The target was a bacterial methylated-DNA--protein-cysteine methyltransferase.

Target sequence: MASPFTQKIIETIRAIPEGSVTTYGRVAALAGNRRGARQVARVLHTSSRTENLPWHRVINREGRISLGELQGYDEQKRLLQAEGVRFDETDRIDLERFGWPPFDPMVTGA

Starting antibody Fv, numbered sequentially along its heavy (H:) and light (L:) chains: VH: EVQLVESGGGLVQPGGSLRLSCAASGFDFSDAYMNWVRQAPGKGLEWVGQIQTKPSGYTTHYAESVKGRFTISRDDSKNSLYLQMNSLKTEDTAVYYCARPGQPFQPEDDYWGQGTTVTVSS VL: DIVMTQTPLSLSVTPGQPASISCKSSQSLLNSLGMYALNWVLQKPGQSPQRLIYEVENRDSGVPDRFSGSGSGTDFTLKISRVEAEDVGVYYCMQNLQPITFGQGTKLEIK

Here is the predicted structure of the unmutated complex.
């Protein structure tokens, strides 16, 4: 079995609602280690298929898809658009509108 | 076991056209991004392009050297990948490989075919 | 395009001795997720290419542990701890951060 932190990452990713996005850092924080964004990316990279994760709902903190052109960029964009997520003219998603959990600038510890 | 078998290579004059095929088996072809890679005689490897899957909208990407002349397509019902080559040049002479690269979120499992030879000569 | 530069382009090694191949990229291969998109491919004489290593250091299935990859940023290395006769061929580094590009290749021979 995966580590407890990895299991919490998987559970957190599964919980992202259709039509919403979150960031690698937000997943890490919700899973119990706010400095664990790289482990979130690793889990997505290694476990998305085997755990059937909604990997397309995780983006970077700038509101952008992090994947390269040949590494799933177009697939992620299409999947998000089919769920009603909108990209502006610079390919950025408005995290205040589409972010999950809803944005709260007064989060404890931040 | 995974197999990728290219066919359709041959001799063609500059300005001509040729269509390569790649028959795939031993994996779920419809779930895989697929590459064409070529190797000119005595030279190194050169990526030609990629076709992605239905969820991406079957997006294609090409090396600049072939853009506008080559078209990659696929038929998931036949487990087949294609390369349509138009306006061929002598520098397109190469062995053409069909490849199933490591996939997004599944980086393991990289496979290559045996290659088919294309010769562009007067 | 990201230019990949290999050194040396040719390497002649006594069996049982180590070998080292350098690959330098024209820009960082680090993606925004903190992983490097650097791979090593071997083409044995008369055979199709086969990938040996992906994401800098991960060996593909069936690749002996005498092969190891390392590096970061723009500088990467493939090492073979003890060269065997079956290791002869041309080694390419390859990046897949952007549209794929390969190094020029390093021909490994046994002397």
């Amino acid at each position: 079995m995966a580590s407890p932190f990895t299991q919490k990452i998987i559970e957190t990713i599964r919980a992202i609602p259709e039509g919403s996005v979150t960031t690698y850092g937000r997943v890490a924080a919700l899973a119990g280690n706010r400095r664990g964004a790289r482990q979130v990316a690793r889990v997505l990279h290694t476990s998305s298929r085997t755990e059937n994760l909604p990997w397309h709902r995780v983006i970077n903190r700038e509101g952008r898809i992090s994947l390269g052109e040949l590494q799933g960029y177009d697939e992620q964009k299409r999947l998000l658009q089919a769920e009603g997520v909108r990209f502006d003219e610079t390919d950025r998603i408005d995290l205040e509108r589409f972010g999950w959990p809803p944005f709260d600038p007064m989060v404890t510890g931040a | 076991e995974v197999q990728l078998v290219e066919s359709g290579g041959g001799l063609v004059q500059p300005g001509g056209s040729l269509r390569l095929s790649c028959a795939a088996s031993g994996f779920d072809f419809s779930d895989a991004y697929m590459n064409w890679v070529r190797q000119a005689p005595g030279k190194g490897l050169e990526w030609v392009g990629q076709i992605q899957t239905k969820p991406s909208g079957y997006t294609t990407h090409y090396a600049e050297s072939v853009k506008g002349r080559f078209t990659i397509s696929r038929d998931d019902s036949k487990n087949s990948l294609y390369l349509q080559m138009n306006s061929l040049k002598t520098e397109d002479t190469a062995v053409y490989y069909c490849a199933r690269p490591g996939q997004p979120f599944q980086p393991e499992d990289d496979y290559w075919g045996q290659g088919t030879t294309v010769t562009v000569s007067s | 395009d990201i230019v990949m530069t290999q050194t040396p382009l040719s390497l002649s090694v006594t069996p049982g001795q180590p070998a080292s191949i350098s690959c330098k990229s024209s820009q960082s291969l680090l993606n925004s997720l903190g992983m490097y998109a650097l791979n090593w491919v071997l083409q044995k004489p008369g055979q199709s290419p086969q990938r040996l290593i992906y994401e800098v250091e991960n060996r593909d299935s069936g690749v002996p542990d005498r092969f190891s990859g390392s590096g970061s940023g723009t500088d990467f290395t493939l090492k073979i701890s003890r060269v065997e006769a079956e290791d002869v061929g041309v080694y390419y580094c390859m990046q897949n951060l952007q549209p794929i590009t390969f190094g020029q290749g390093t021909k490994l021979e046994i002397k």

All structures and binding changes were computed predictions, not laboratory measurements.

## Step 1: CDR-H2 and CDR-L1

H:Ser56→Asp, H:Gly57→His and L:Leu33→Gly were predicted to be strongly deleterious. H:Ser56 had rested against target Asp74 and Glu75, H:Gly57 had grazed Arg78, and L:Leu33 had covered Tyr24, Ala41 and Leu67. The variant could not be placed reliably. Repulsion between acids and the loss of leucine's hydrophobic surface were both plausible causes. The starting design remained the baseline.

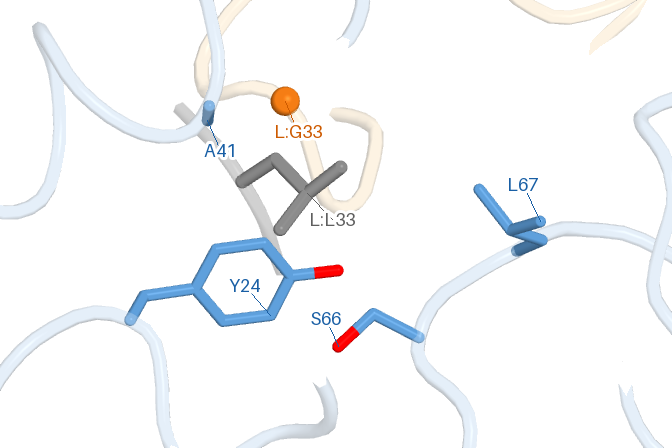
L:Leu33→Gly, overlaid on the earlier pose, with the old side chain gray, the new residue orange, and target Tyr24, Ala41, Ser66 and Leu67 blue. In every panel, a dashed line is a polar contact in that particular model; the text counts only contacts that most of the models share.

## Step 2: CDR-H1 and CDR-H2

With H:Tyr33→His and H:Ser56→Ile, computed binding went down sharply, and neither was kept. H:Tyr33 had hydrogen-bonded to target Glu75, on the helix that H:Ser56 also touched. The shorter histidine may have missed that partner, or branched isoleucine may have crowded the helix, but no trustworthy pose emerged to check either idea.

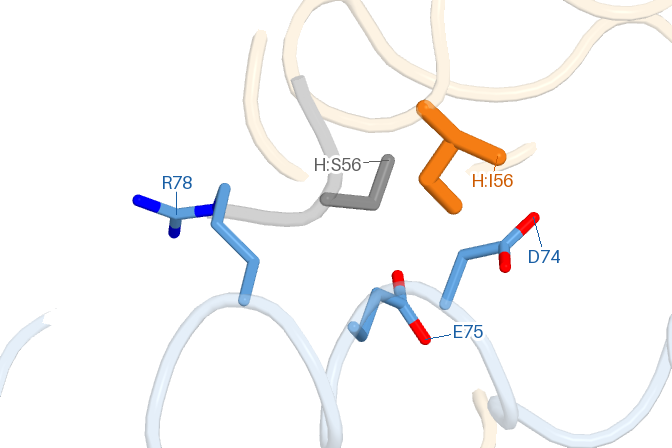
H:Ser56→Ile beside target Asp74, Glu75 and Arg78.

## Step 3: CDR-H1 and both CDR3 loops

H:Tyr33→Asn, H:Pro104→Ser and L:Leu97→Phe made the modelled interaction much weaker and were dropped. In the baseline, the tyrosine bonded to target Glu75, the proline lay against Gln71, and the leucine only brushed Gln71. The new placement was uncertain, leaving a lost hydrogen bond or a more flexible CDR-H3 as possible explanations.

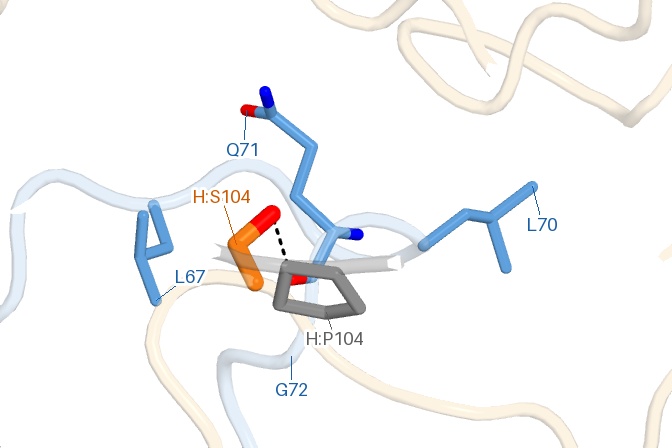
H:Pro104→Ser near target Leu67, Leu70, Gln71 and Gly72.

## Step 4: Polar residues on both chains

H:Gln50→Leu, L:Glu55→Leu and L:Asn96→Thr were expected to hurt, so the baseline stood. In CDR-L2, L:Leu55 still touched target His45 but could not form glutamate's hydrogen bond. H:Leu50 kept the contact with Leu70, and L:Thr96 kept the backbone bond to Gln71.

The pose also shifted. H:Asp31 gained a salt bridge to target Arg78 but pressed against like-charged Glu75, while H:Tyr33 and H:Gln52 lost their hydrogen bonds and H:Pro55 left Glu75. The cost may therefore have extended beyond the substituted sites.

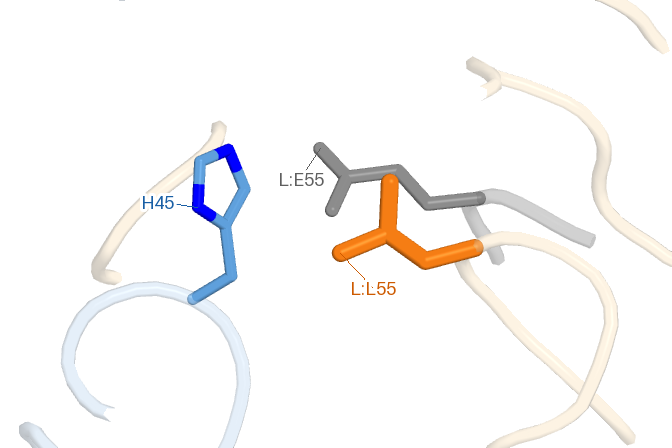
L:Glu55→Leu at target His45, with the old binder overlaid on the new pose.

## Step 5: Along CDR-H2

The combination of H:Gln50→Met, H:Gly57→Lys and H:Thr59→Tyr was predicted to be very harmful and was discarded. H:Gln50 had contacted target Leu70 and H:Thr59 had contacted Asp74, with H:Gly57 at the edge of Arg78. Added bulk or the loss of glycine's backbone freedom might have distorted the loop, though there was no dependable complex to inspect.

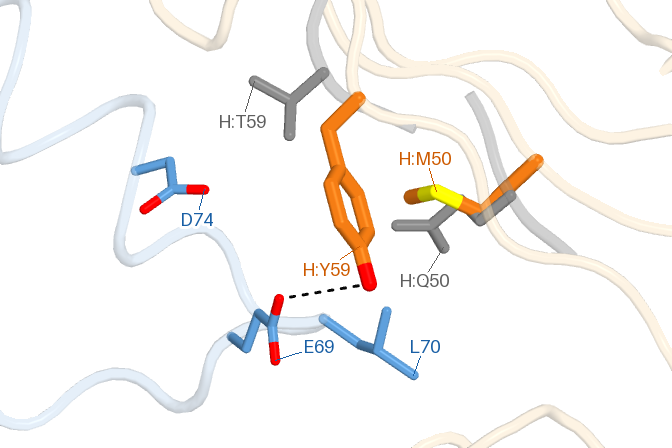
H:Thr59→Tyr and H:Gln50→Met with target Glu69, Leu70 and Asp74.

## Step 6: CDR-H1 and CDR-L3

Computed binding fell steeply with H:Tyr33→Glu and L:Leu97→Gly, leaving the baseline unchanged. The variant had no convincing pose. L:Leu97 had hardly met target Gln71, whereas H:Tyr33 had bonded to Glu75, so placing an acid opposite that acid seemed the likelier problem.

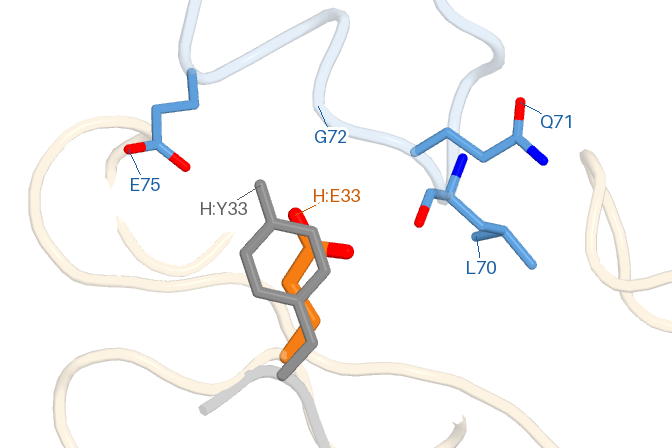
H:Tyr33→Glu, overlaid on the earlier pose, with target Leu70, Gln71, Gly72 and Glu75.

## Step 7: A pair in CDR-H2

H:Gln52→Tyr with H:Pro55→Arg was expected to hurt badly and was set aside. The glutamine had hydrogen-bonded to the backbone of target Glu69. The proline had leaned on Glu75 while its own backbone bonded to Arg78. The larger replacements may have disrupted this close fit, but their contacts could not be established.

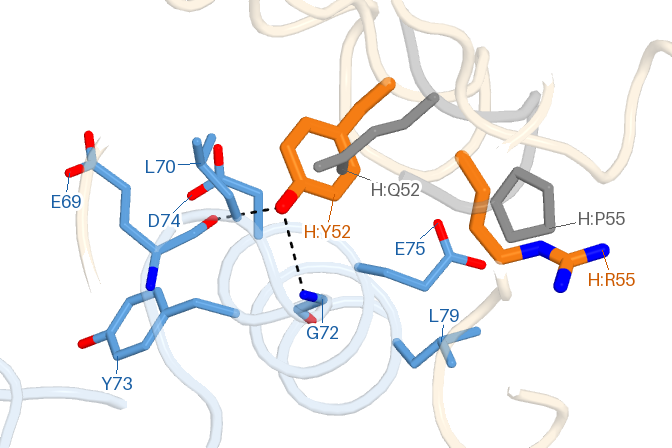
H:Gln52→Tyr and H:Pro55→Arg among target Glu69, Leu70, Asp74, Glu75 and Leu79.

## Step 8: CDR-H2 and both CDR3 loops

H:Ser56→Ala, H:Pro104→Ile and L:Leu97→Tyr were predicted to be beneficial, and all entered the baseline. H:Ile104 preserved the packing against target Gln71 and added a backbone hydrogen bond to His45. Replacing proline frees a backbone NH and relaxes the loop's geometry, which may have allowed that bond. H:Ala56 kept Glu75 but lost Asp74, and L:Tyr97 remained marginal to Gln71. No single substitution could be credited.

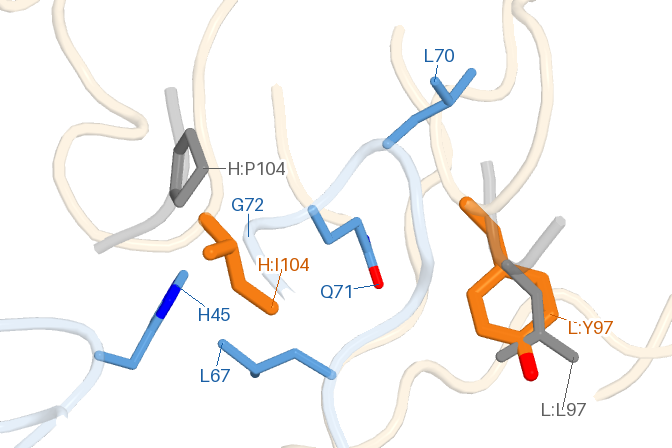
H:Pro104→Ile and L:Leu97→Tyr with target His45, Leu67, Leu70, Gln71 and Gly72.

## Step 9: A charge in CDR-L1

The modelled interaction got stronger with L:Ser32→Glu alone, which was carried forward. Serine had touched target Ser66, a loop residue, and hydrogen-bonded to its backbone. Glutamate kept the contact, lost the bond and showed no salt bridge. The contacts did not explain the gain.

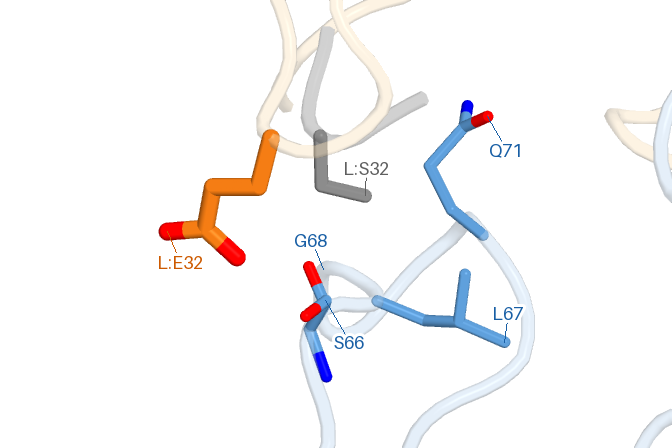
L:Ser32→Glu beside target Ser66, Leu67, Gly68 and Gln71.

## Step 10: A pair in CDR-H3

H:Phe105→Met and H:Pro107→Leu were predicted to be harmful and were not retained. The phenylalanine ring had nestled among target Leu44, His45, Ser48, Trp55 and Leu67; methionine no longer reached His45 or Ser48. H:Leu107 kept proline's contact with His45, added a backbone-to-backbone bond there and touched Thr46.

Elsewhere, L:Glu32 gained hydrogen bonds to target Asn60 and Ser66, L:Leu33 traded Leu67 for Ser66, and L:Pro99 left Leu70. The extra hydrogen bonds apparently did not offset the rearranged packing.

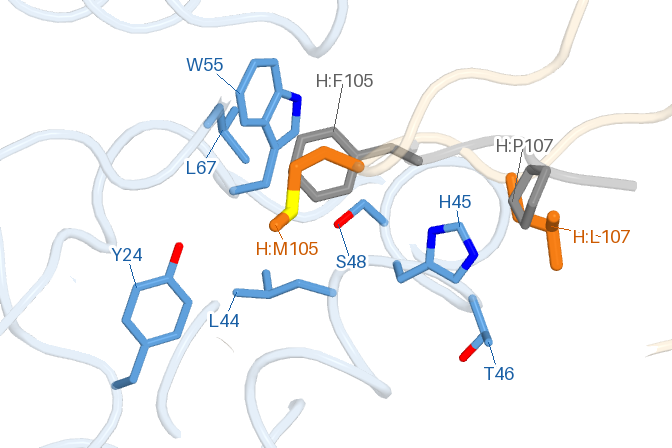
H:Phe105→Met and H:Pro107→Leu among target Leu44, His45, Thr46, Ser48, Trp55 and Leu67.

## Step 11: CDR-H2 and CDR-L3

The reversion H:Ala56→Ser, together with L:Gln98→Glu, was predicted to be neutral, and the baseline stayed. Serine regained target Asp74 alongside Glu75, while L:Glu98, like the glutamine, only skimmed Leu70. This suggested that either small residue suited heavy position 56, and that alanine had contributed little in step 8.

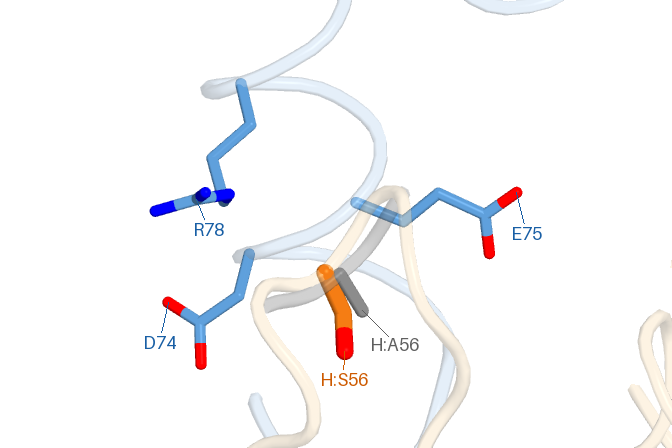
H:Ala56→Ser next to target Asp74, Glu75 and Arg78.

## Step 12: Heavy positions 50 and 55

Computed binding went down with H:Gln50→Glu and H:Pro55→Val, so both were dropped. H:Glu50 still met target Leu70, and H:Val55 preserved proline's contacts with Glu75, Leu79 and Arg78, although H:Tyr33 lost its packing against Gly72. Such similar contacts explained little. A charge beside hydrophobic Leu70 or a less rigid loop could have been responsible.

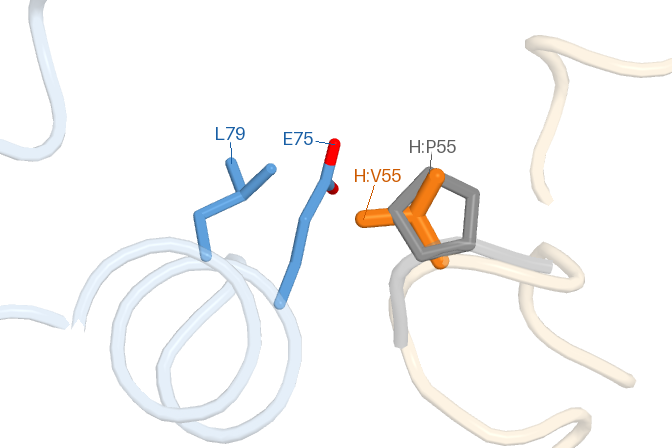
H:Pro55→Val beside target Glu75 and Leu79.

## Step 13: CDR-H3 and CDR-L1

H:Phe105→His, L:Gly34→Gln and L:Met35→Leu were predicted to be harmless, but offered no gain and were not adopted. Histidine retained only target Ser48 and Trp55 from phenylalanine's patch. L:Gln34 settled against Arg38, which glycine had scarcely reached, and L:Leu35 kept His45 but lost Arg42. New CDR-L1 contacts, including a hydrogen bond from L:Glu32 to Ser66, may have balanced the losses.

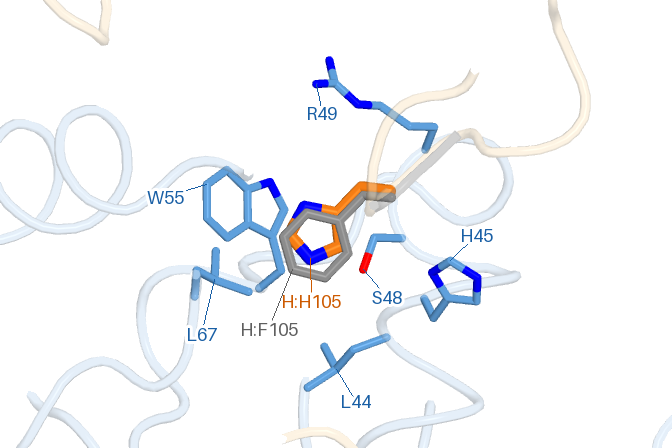
H:Phe105→His among target Leu44, His45, Ser48, Arg49, Trp55 and Leu67.

## Step 14: Light position 98

L:Gln98→Ser left computed binding about the same and was not kept. Both side chains made only glancing contact with target Leu70, and H:Pro55 lost Leu79 at no evident cost. As in step 11, this CDR-L3 position appeared tolerant.

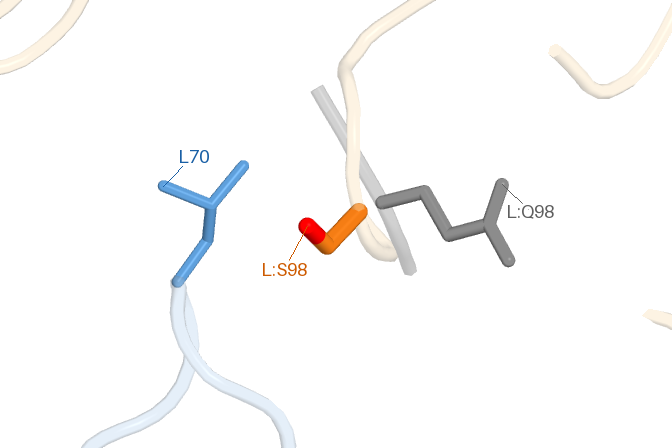
L:Gln98→Ser near target Leu70.

## Step 15: Heavy position 53 and light position 35

H:Thr53→Asn and L:Met35→Phe were expected to help, and both joined the baseline. In CDR-H2, asparagine's amide turned a faint contact with target Glu75 into a hydrogen bond. In CDR-L1, phenylalanine kept methionine's contacts with Arg42 and His45 and extended to Ala41, consistent with a broad ring covering more of the helix. Either or both could have produced the gain.

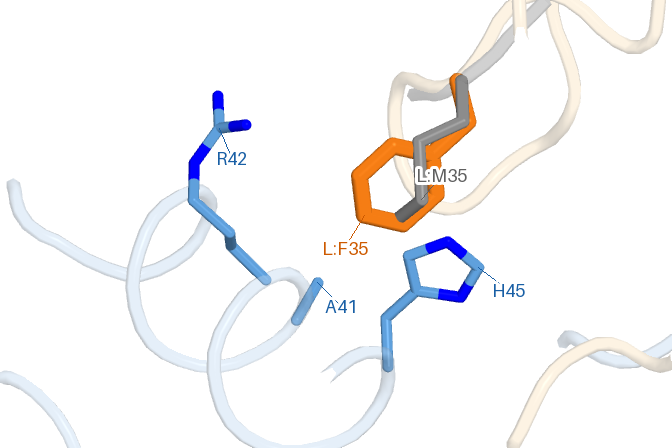
L:Met35→Phe against target Ala41, Arg42 and His45.

## Step 16: Light position 96

With L:Asn96→Val, the modelled interaction was essentially unchanged, so asparagine stayed. In this baseline it only brushed target Gln71, whereas valine bonded to Gln71 through its backbone. That bond needed no polar side chain and brought no apparent advantage.

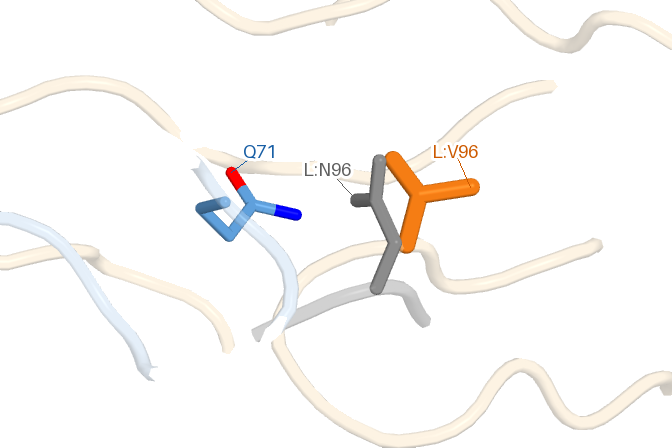
L:Asn96→Val beside target Gln71.

## The resulting design

The best design came from step 15 and carried H:Thr53→Asn, H:Ser56→Ala, H:Pro104→Ile, L:Ser32→Glu, L:Met35→Phe and L:Leu97→Tyr. Its predicted binding was far stronger than the starting design's, and its interface was modelled with confidence.

Final sequence: VH: EVQLVESGGGLVQPGGSLRLSCAASGFDFSDAYMNWVRQAPGKGLEWVGQIQNKPAGYTTHYAESVKGRFTISRDDSKNSLYLQMNSLKTEDTAVYYCARPGQIFQPEDDYWGQGTTVTVSS VL: DIVMTQTPLSLSVTPGQPASISCKSSQSLLNELGFYALNWVLQKPGQSPQRLIYEVENRDSGVPDRFSGSGSGTDFTLKISRVEAEDVGVYYCMQNYQPITFGQGTKLEIK

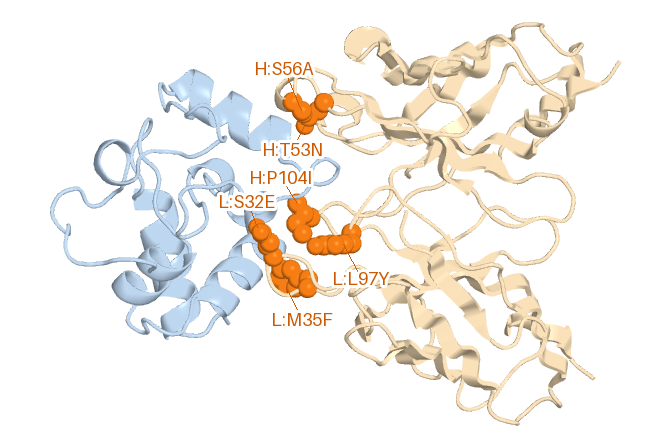
The whole final complex, with the target pale blue, the binder pale orange and the side chains that differ from the start as orange spheres.

## What the predictions favored

Around the target's His45 helix, the predictions favored hydrophobic and aromatic coverage: H:Phe105 against Leu44, Trp55 and neighboring Leu67, L:Phe35 along Ala41, Arg42 and His45, and L:Leu33 on Tyr24 and Ala41. His45 also took hydrogen bonds from L:Glu55 and the H:Ile104 backbone.

On the target's loop, Leu70 lay against framework residues H:Trp47 and H:His61, uncharged H:Gln50 and L:Pro99, while the H:Gln52 amide bonded to the Glu69 backbone. L:Glu32, beside Ser66, was the only substitution predicted to help in isolation.

At the target's acidic Asp74 and Glu75, the preference was for neutral hydrogen-bond donors (H:Tyr33, H:Asn53 and H:Thr59), rigid H:Pro55, and alanine or serine at heavy position 56. Light positions 96 and 98 showed room for variation.

Every predicted loss involved several substitutions, so the cautions were inferences. The predictions argued against replacing H:Tyr33, H:Gln50 or H:Pro55, facing Glu75 with new acids, crowding CDR-H2 with large side chains, and removing the packing of L:Leu33 or the hydrogen bond of L:Glu55.